# Shaping a minibinder against a Rho-binding antiterminator

A phenylalanine on a strand of the target marks this site, offering its backbone for hydrogen bonds and its ring for packing. The target is a Rho-binding antiterminator from Cytophagales, possibly one domain of it, and the binder is a 94-residue miniprotein. Every structure and binding effect here is computed, and none is measured.

Target: MLTPFETKIHECLISKRYSKITYFNEYQEFHSVDALIKSIGNHEDSDTIILSTGDEIRLEKVISINGQYAENYKHIEDFTCDC

Starting binder: SARVDVDIEQEGNIVTMTVTLIVDGREYTMTLKMRRRRKSPDRRSESWVFLSVEFDDASEVIRPYKREVAREIKRALRREGLNTLAFLLAVLRQ

Modelled complex:
């Protein structure tokens, strides 16, 4: 059973549309990119996404996809909207 | 209520954001520094590195006013054409 965020990832895989993806890399740098999600991988027992840029990002480092926030970052969502 | 002022200085790839919270005539400041590592208009990509945060007794005083602070930060960042999420993440982590 997939979480809502994992479901979003699979939808992006199927749709083959460029998505705005925000994440922290392994050096704790914030990244915002427009990219395709090409596949789901695994690195050191962590699920990853592989982007059209060639980057492999662990799922726990992903902040949002098209404005949909990962569970670890849901608390930020309240501050990013115009509400 | 409180008044929030946000000042943004950009020097090359270094951005310094100073948040001033004024409550009952007292000023409390938070100064955040970030570095832009990459910006690619063709790919609409950018990256940011958190450098530092400095408080003048502001961290606990800001907490009840996080919504107001976030609103003024977003407004200031948008005027400067800067990524709001990168800076909000850094501020709200504090």

That phenylalanine is the target's F30. The binder's fourth strand pairs with the target's backbone at F30 and S32. Its third helix lies over the target's F24, F30, I63 and I76, while its second helix meets the stretch from F79 to D82. Each trial alters the best design so far, called the working design, and is compared with it. All changes are in the binder.

## R44→Q, R67→K, R78→I and L85→W

Binder R44, in a loop, forms a salt bridge with target D34. In the second helix, R67 grazes target F79 and R78 pairs with D82, while L85 in the third packs against target T22, F30 and Y69. What follows from R44→Q, R67→K, R78→I and L85→W together?

Predicted affinity is far lower, and the changes are dropped. No reliable pose emerges. Removing two salt bridges and crowding a leucine's place with tryptophan could each do harm, but the trial cannot separate them.

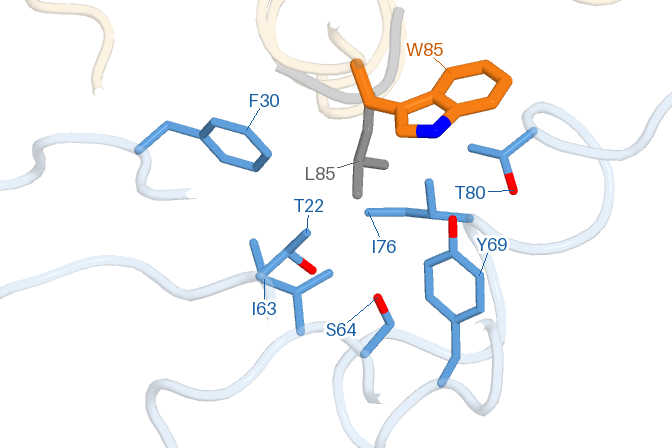
L85→W near target T22, F30 and Y69, with the old side chain gray, the new one orange and target residues blue. In every panel, a dashed line is a polar contact in that particular model; the discussion ignores those that don't recur across predictions.

## R78→Y

What does R78→Y do alone, replacing the arginine that pairs with target D82?

It is predicted to weaken binding greatly, so R78 stays. The tyrosine finds no lasting contact, and the binder also loses its bridge to target D34 and some packing on T22 and Y73. A neutral ring probably cannot stand in for a positive charge beside this aspartate.

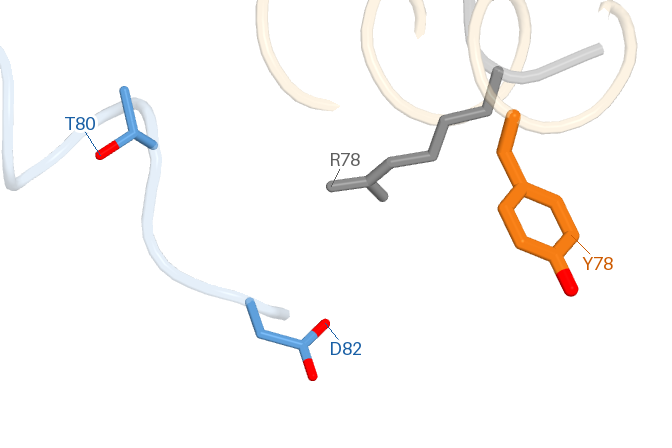
R78→Y with target T80 and D82.

## R44→K

Binder R44 rests against target D34 and pairs with its charge. How does R44→K compare?

Predicted affinity is about the same, and the change is not kept. The lysine only brushes target S32, V33 and D34, while binder R67 gains a salt bridge to target D78. Either the loop's bridge matters little or the new one offsets its loss.

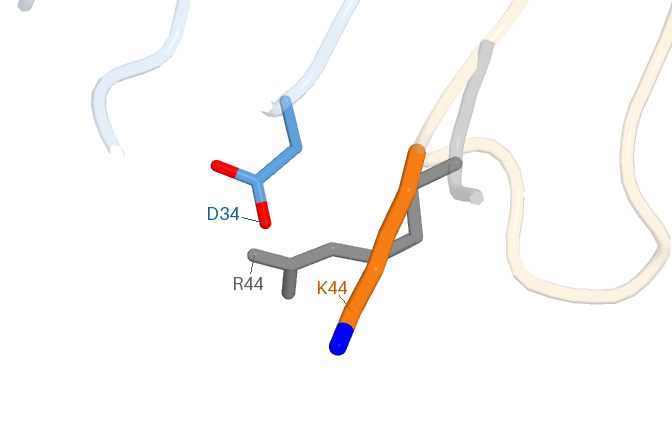
R44→K beside target D34.

## E46→N

Binder E46, on the fourth strand, makes a backbone hydrogen bond with target S32. What comes of E46→N?

The change is expected to reduce affinity sharply and is discarded. The complex has no dependable pose. Asparagine can make the same backbone bond, so that contact does not explain the result; the lost charge or a poorer fit to a strand might.

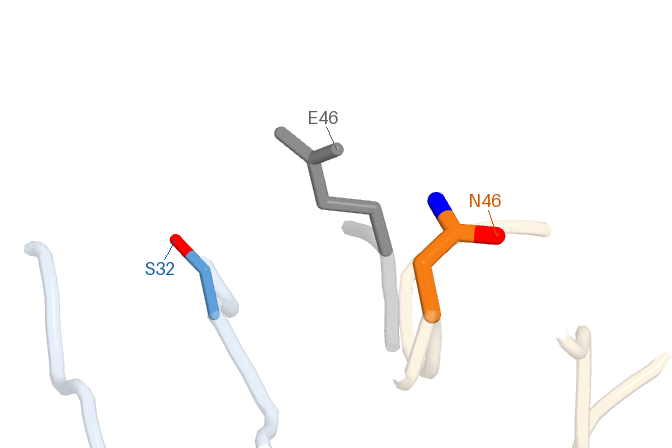
E46→N near target S32, with the variant laid onto the earlier design's pose.

## L88→V and L92→F

In the third helix, binder L88 skims target F79 and L92 packs against I76 and F79. How do L88→V and L92→F fare?

The pair is inferior by the score and is left behind. V88 still skims F79, but F92 holds no steady contact, and the salt bridge to target D34 goes. The rigid ring may fit less well than leucine, though the valine could share the blame.

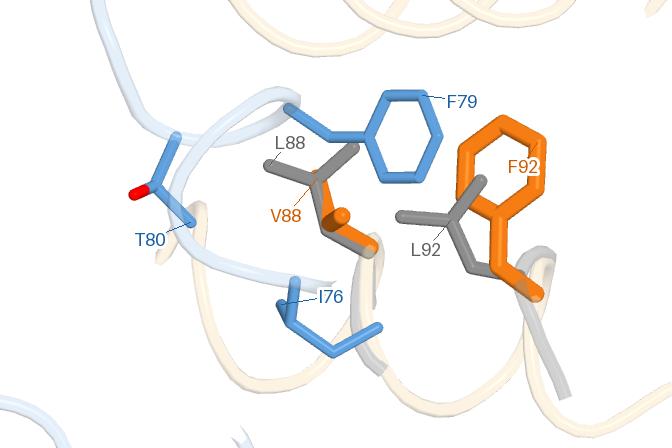
L92→F and L88→V with target I76, F79 and T80.

## E46→K

What happens when E46→K reverses the charge of the residue whose backbone bonds to target S32?

Predicted affinity is much lower, and E46 remains. Again no trustworthy pose appears. Lysine and asparagine both lack glutamate's negative charge, which suggests that the charge matters, although no partner for it is seen on the target.

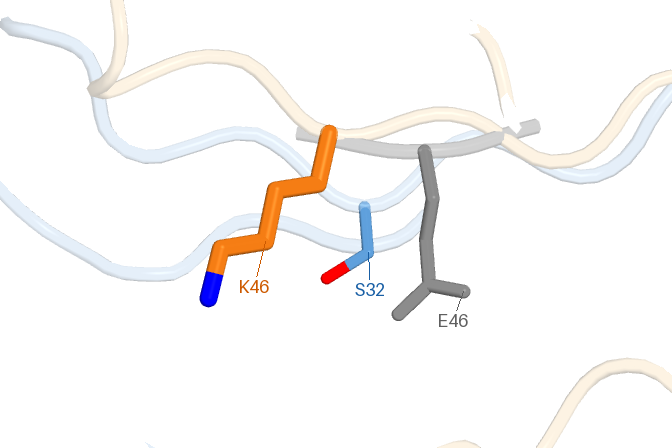
E46→K near target S32.

## K74→R

Binder K74, in the second helix, hydrogen-bonds to the backbone of target F79 and C81. What is the effect of K74→R?

This change is predicted to strengthen binding, and it enters the working design. Arginine keeps both bonds, packs against target T80 and adds a salt bridge to D82. Its broad guanidinium group, with several hydrogen-bond donors, probably serves backbone oxygens and an acid at once.

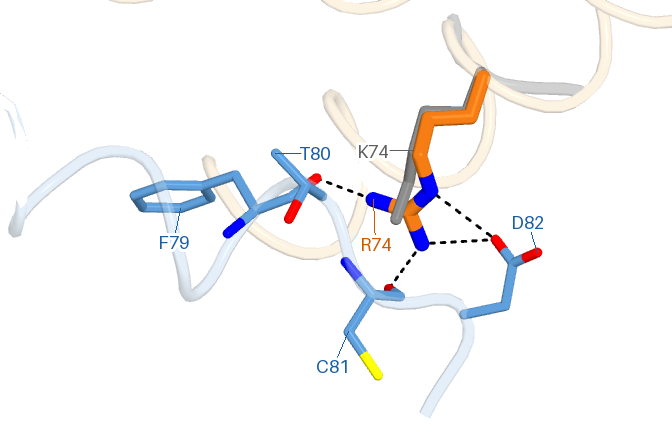
K74→R with target F79, T80, C81 and D82.

## R38→F, R74→M, A86→L and L92→I

Binder R38, on the third strand, grazes target H31, and R74 engages F79 through D82. In the third helix, A86 sits against target F30 and L92 against I76 and F79. Where do R38→F, R74→M, A86→L and L92→I lead?

Together they are expected to reduce affinity greatly, and none is kept. The pose shifts: M74 packs only on target F79, L86 brushes I76, and F38 and I92 have no stable partner. Binder K39 gains contacts with target H31 and V33, but packing elsewhere on T22, F30 and F79 is lost. Methionine's inability to make arginine's polar bonds is one plausible cause among several.

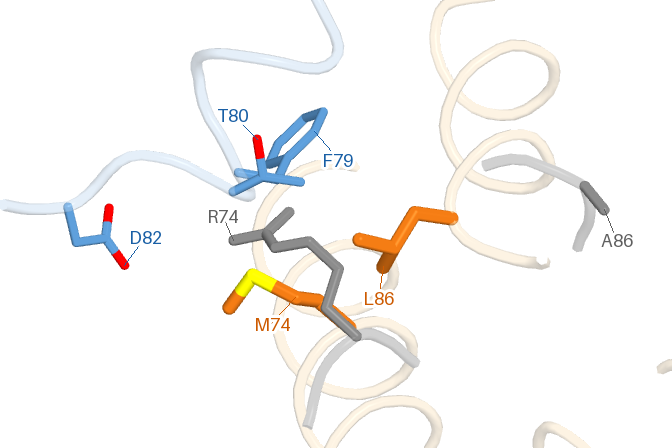
R74→M and A86→L with target F79, T80 and D82, the old binder laid onto the new pose.

## I22→R and V23→A

Binder I22 and V23 lie on the second strand, with no steady target contact. What do I22→R and V23→A bring?

Predicted affinity is essentially unchanged, so the working design stands. Neither new side chain engages the target, which probably explains the indifference.

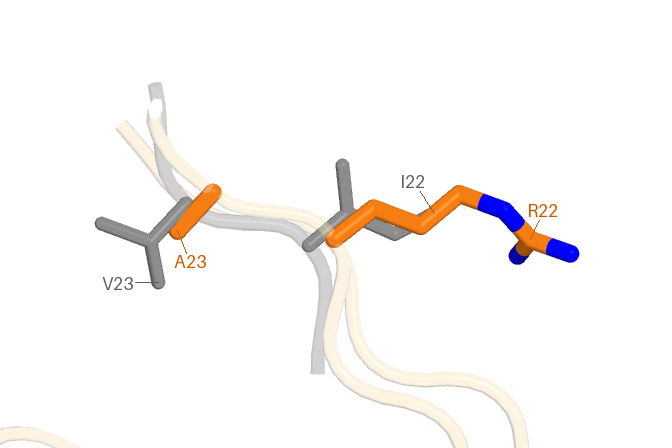
I22→R and V23→A, with no target residue close enough to be drawn.

## R44→K, S45→N, W48→Y and D57→G

In the working design, binder R44 packs on target D34 and bonds to it backbone to backbone. On the fourth strand, S45 touches target V33, and W48 both packs and pairs backbones with F30. D57 is in a loop with no steady contact. How do R44→K, S45→N, W48→Y and D57→G perform?

Predicted affinity is higher, and all four are carried forward. K44 trades the backbone bond for a salt bridge with target D34. N45 keeps V33 and adds a hydrogen bond to the backbone of D34. Y48 preserves both F30 contacts, and G57 makes none. The asparagine's bond is a plausible contributor, especially as R44→K made little difference earlier, but the credit belongs to the group.

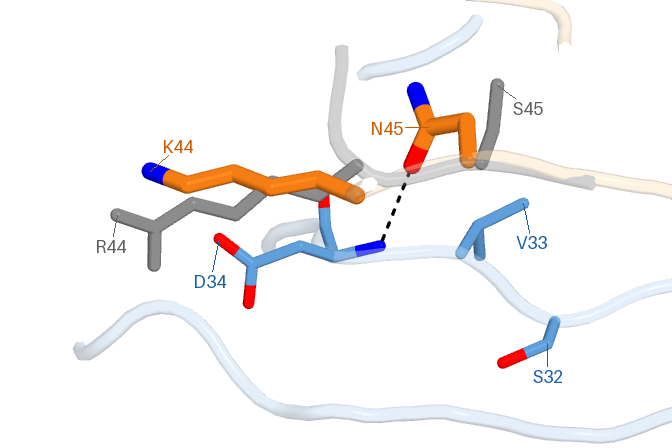
R44→K and S45→N with target S32, V33 and D34.

## A86→M

Binder A86 packs directly against target F30. What does A86→M do there?

It is predicted to weaken binding severely and is set aside. No credible pose is found. The helix probably lies too close to the ring to admit a long side chain, which also fits the shifted pose of the variant carrying L86.

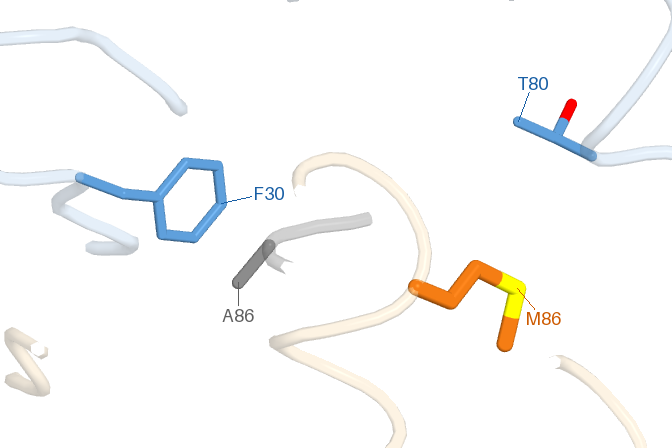
A86→M near target F30 and T80, with the variant laid onto the earlier design's pose.

## E46→F and R78→F

Binder E46 pairs with the backbone of target S32, and R78 with the charge of D82. What results from E46→F and R78→F?

The variant is far inferior by the score and is not kept. F46 retains the backbone bond, but F78 has no lasting contact and binder L89 leaves target I63. New contacts from binder K39 to target Y23, H31 and D55 do not make up the difference. Both positions have proved sensitive alone, so either could be responsible.

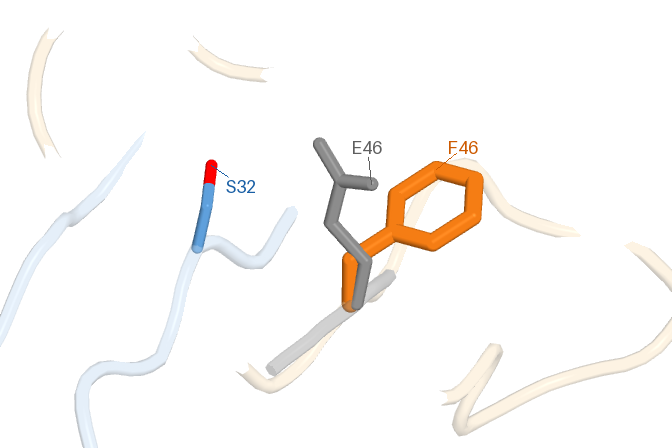
E46→F near target S32.

## I22→R

How does I22→R behave by itself, at a binder position with no steady target contact?

Predicted affinity hardly moves, and I22 stays. The arginine finds no partner either, so charge here seems to matter little.

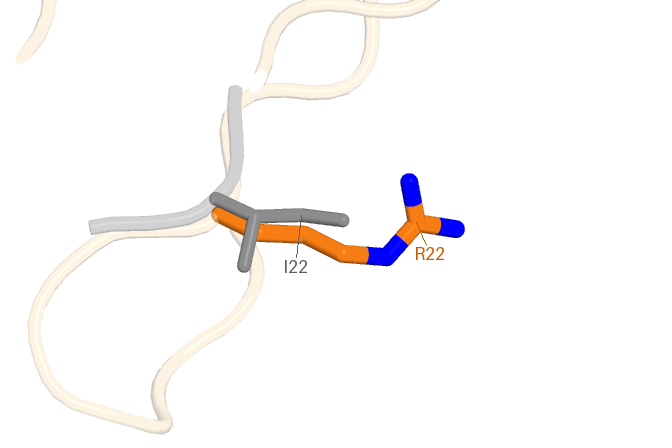
I22→R, with no target residue near enough to be drawn.

## N13→S

Binder N13 sits in a loop without a lasting target contact. What follows from N13→S?

The two designs are about level by the score, and the change is not adopted. Serine also stays off the target, and the loop apparently accepts either small polar residue.

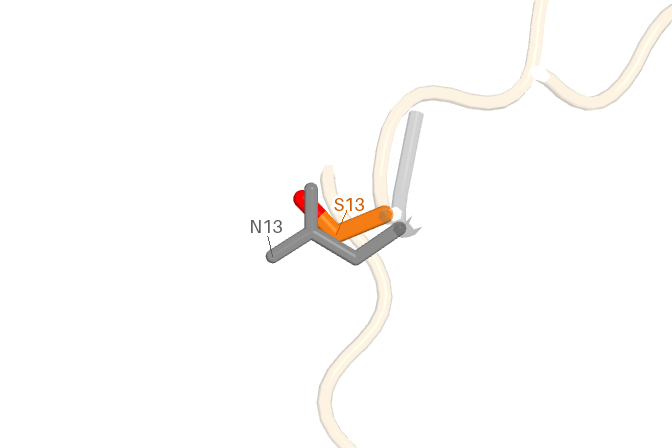
N13→S, with no target residue close enough to appear.

## S47→A

Binder S47, on the fourth strand, packs against target H31. What difference does S47→A make?

It is expected to leave affinity much as it is, so serine remains. Alanine packs on H31 too, and binder R37 regains a salt bridge with target E29. The hydroxyl seems dispensable.

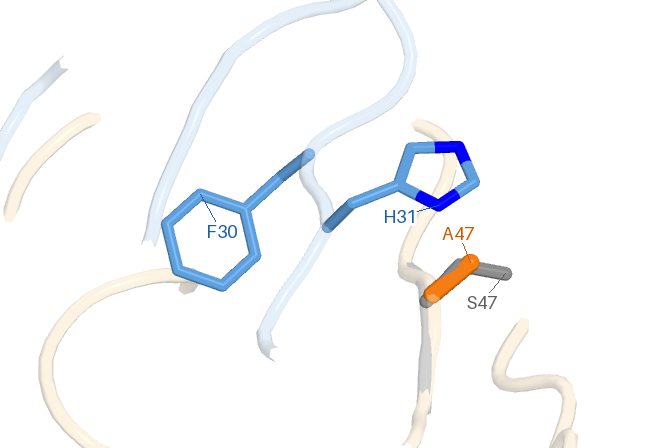
S47→A with target F30 and H31.

## K39→Y and V49→A

Binder K39, on the third strand, hydrogen-bonds to target H31, while V49, on the fourth, packs against E29. How do K39→Y and V49→A turn out?

The pair is expected to enhance affinity and joins the working design. Y39 keeps a hydrogen bond to H31 and also packs against it, whereas A49 only grazes E29. A ring bearing a hydroxyl plausibly suits histidine, which is both aromatic and polar, though neither change is tested alone.

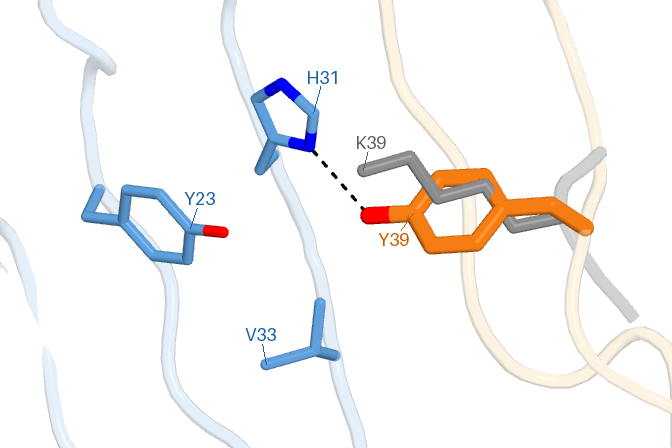
K39→Y with target Y23, H31 and V33.

## Y39→N and L92→K

Binder Y39 bonds to and packs on target H31, and L92 covers I76 and F79. What comes of Y39→N and L92→K?

Predicted affinity is lower, and both are dropped. N39 no longer holds H31. K92 still packs on target I76 and F79 and adds H75, while binder R93 gains target F24 and R67 loses F79. Asparagine may be too short, or lysine's charge may sit poorly on a nonpolar patch.

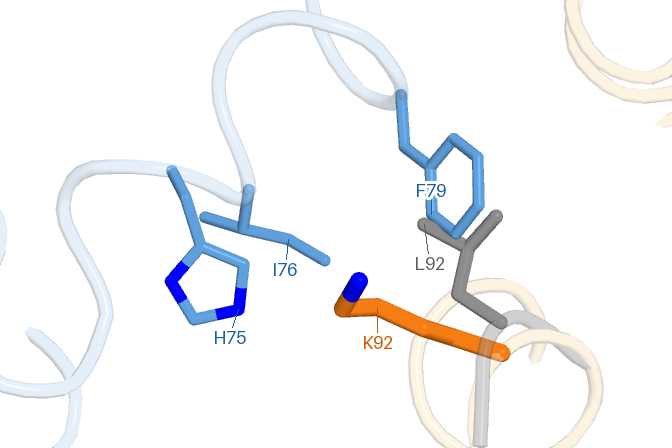
L92→K with target H75, I76 and F79.

## E46→R and R74→E

Binder E46 bonds to the backbone of target S32, and R74 grips F79 through D82. What happens when E46→R and R74→E reverse both charges?

They are predicted to weaken binding substantially and are not kept. R46 retains the backbone bond. E74 packs on target T80 and C81 and bonds to the backbone of C81, but neither it nor binder R78 bridges to D82. Binder Y39 also loses its packing on H31, while R37 gains a bridge to target E29. Repulsion from D82 is a likely factor, though replacing E46 may be costly by itself.

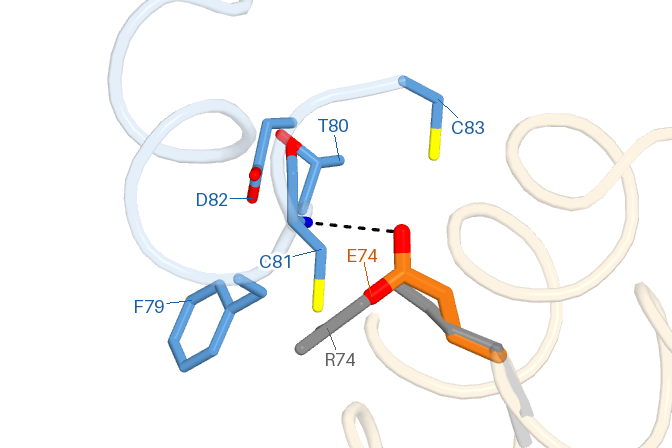
R74→E with target F79, T80, C81, D82 and C83.

## N45→K, Y48→F, R74→N and L89→G

Binder N45 meets target V33 and D34, Y48 meets F30, and R74 spans F79 through D82. L89, in the third helix, packs among target F24, F30, I63, Y73 and I76. How do N45→K, Y48→F, R74→N and L89→G fare?

Predicted affinity is far lower, and the working design is retained. No convincing pose remains. Glycine would empty a hydrophobic pocket and could loosen the helix, and asparagine lacks arginine's reach and charge, but no single cause is isolated.

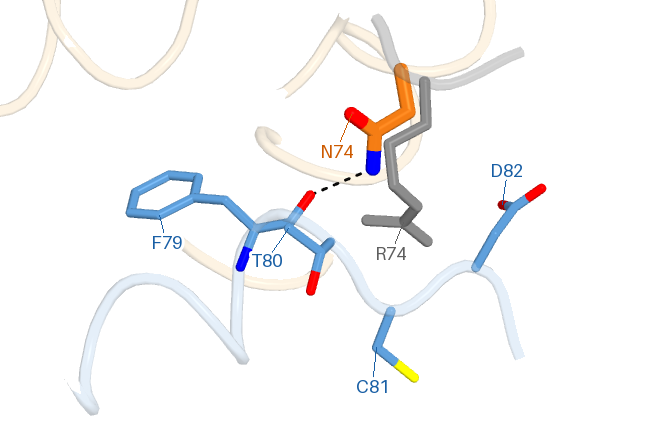
R74→N with target F79, T80, C81 and D82.

## The resulting design

The best design overall carries K39→Y, R44→K, S45→N, W48→Y, V49→A, D57→G and K74→R. Its predicted affinity is far higher than that of the starting binder, and its interface is modelled with confidence.

Final binder: SARVDVDIEQEGNIVTMTVTLIVDGREYTMTLKMRRRRYSPDRKNESYAFLSVEFDGASEVIRPYKREVAREIRRALRREGLNTLAFLLAVLRQ

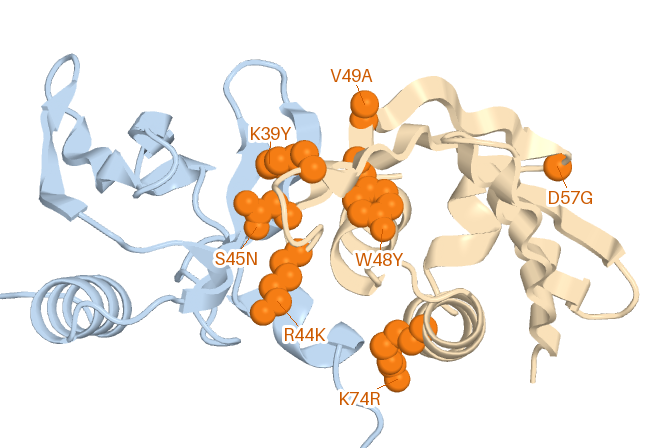
The whole final complex, with the target pale blue, the binder pale orange and side chains that differ from the start as orange spheres.

## What this target wants from a binder

The predictions favor a strand that pairs with the target's backbone at F30 and S32, with an aromatic residue at binder position 48 and a small one at 47. Glutamate is preferred at 46, where every variant with a replacement fares much worse for reasons the contacts leave open. Binder Y39 against target H31 and N45 against the backbone of D34 belong to favored combinations, though neither has sole credit.

Over the target's hydrophobic patch, the favored designs keep leucines at binder positions 85, 89 and 92, with a small alanine at 86 facing target F30. The evidence for the leucines comes from contacts and grouped changes, while methionine at 86 is strongly disfavored alone.

Near target D82, the predictions favor arginine at both binder positions 74 and 78, with R74 also bonding to the backbone of F79 and C81. They argue against neutral or acidic replacements for these arginines, added bulk at 86 and giving up E46. Changes at 13, 22 and 23, off the interface, bring little predicted difference.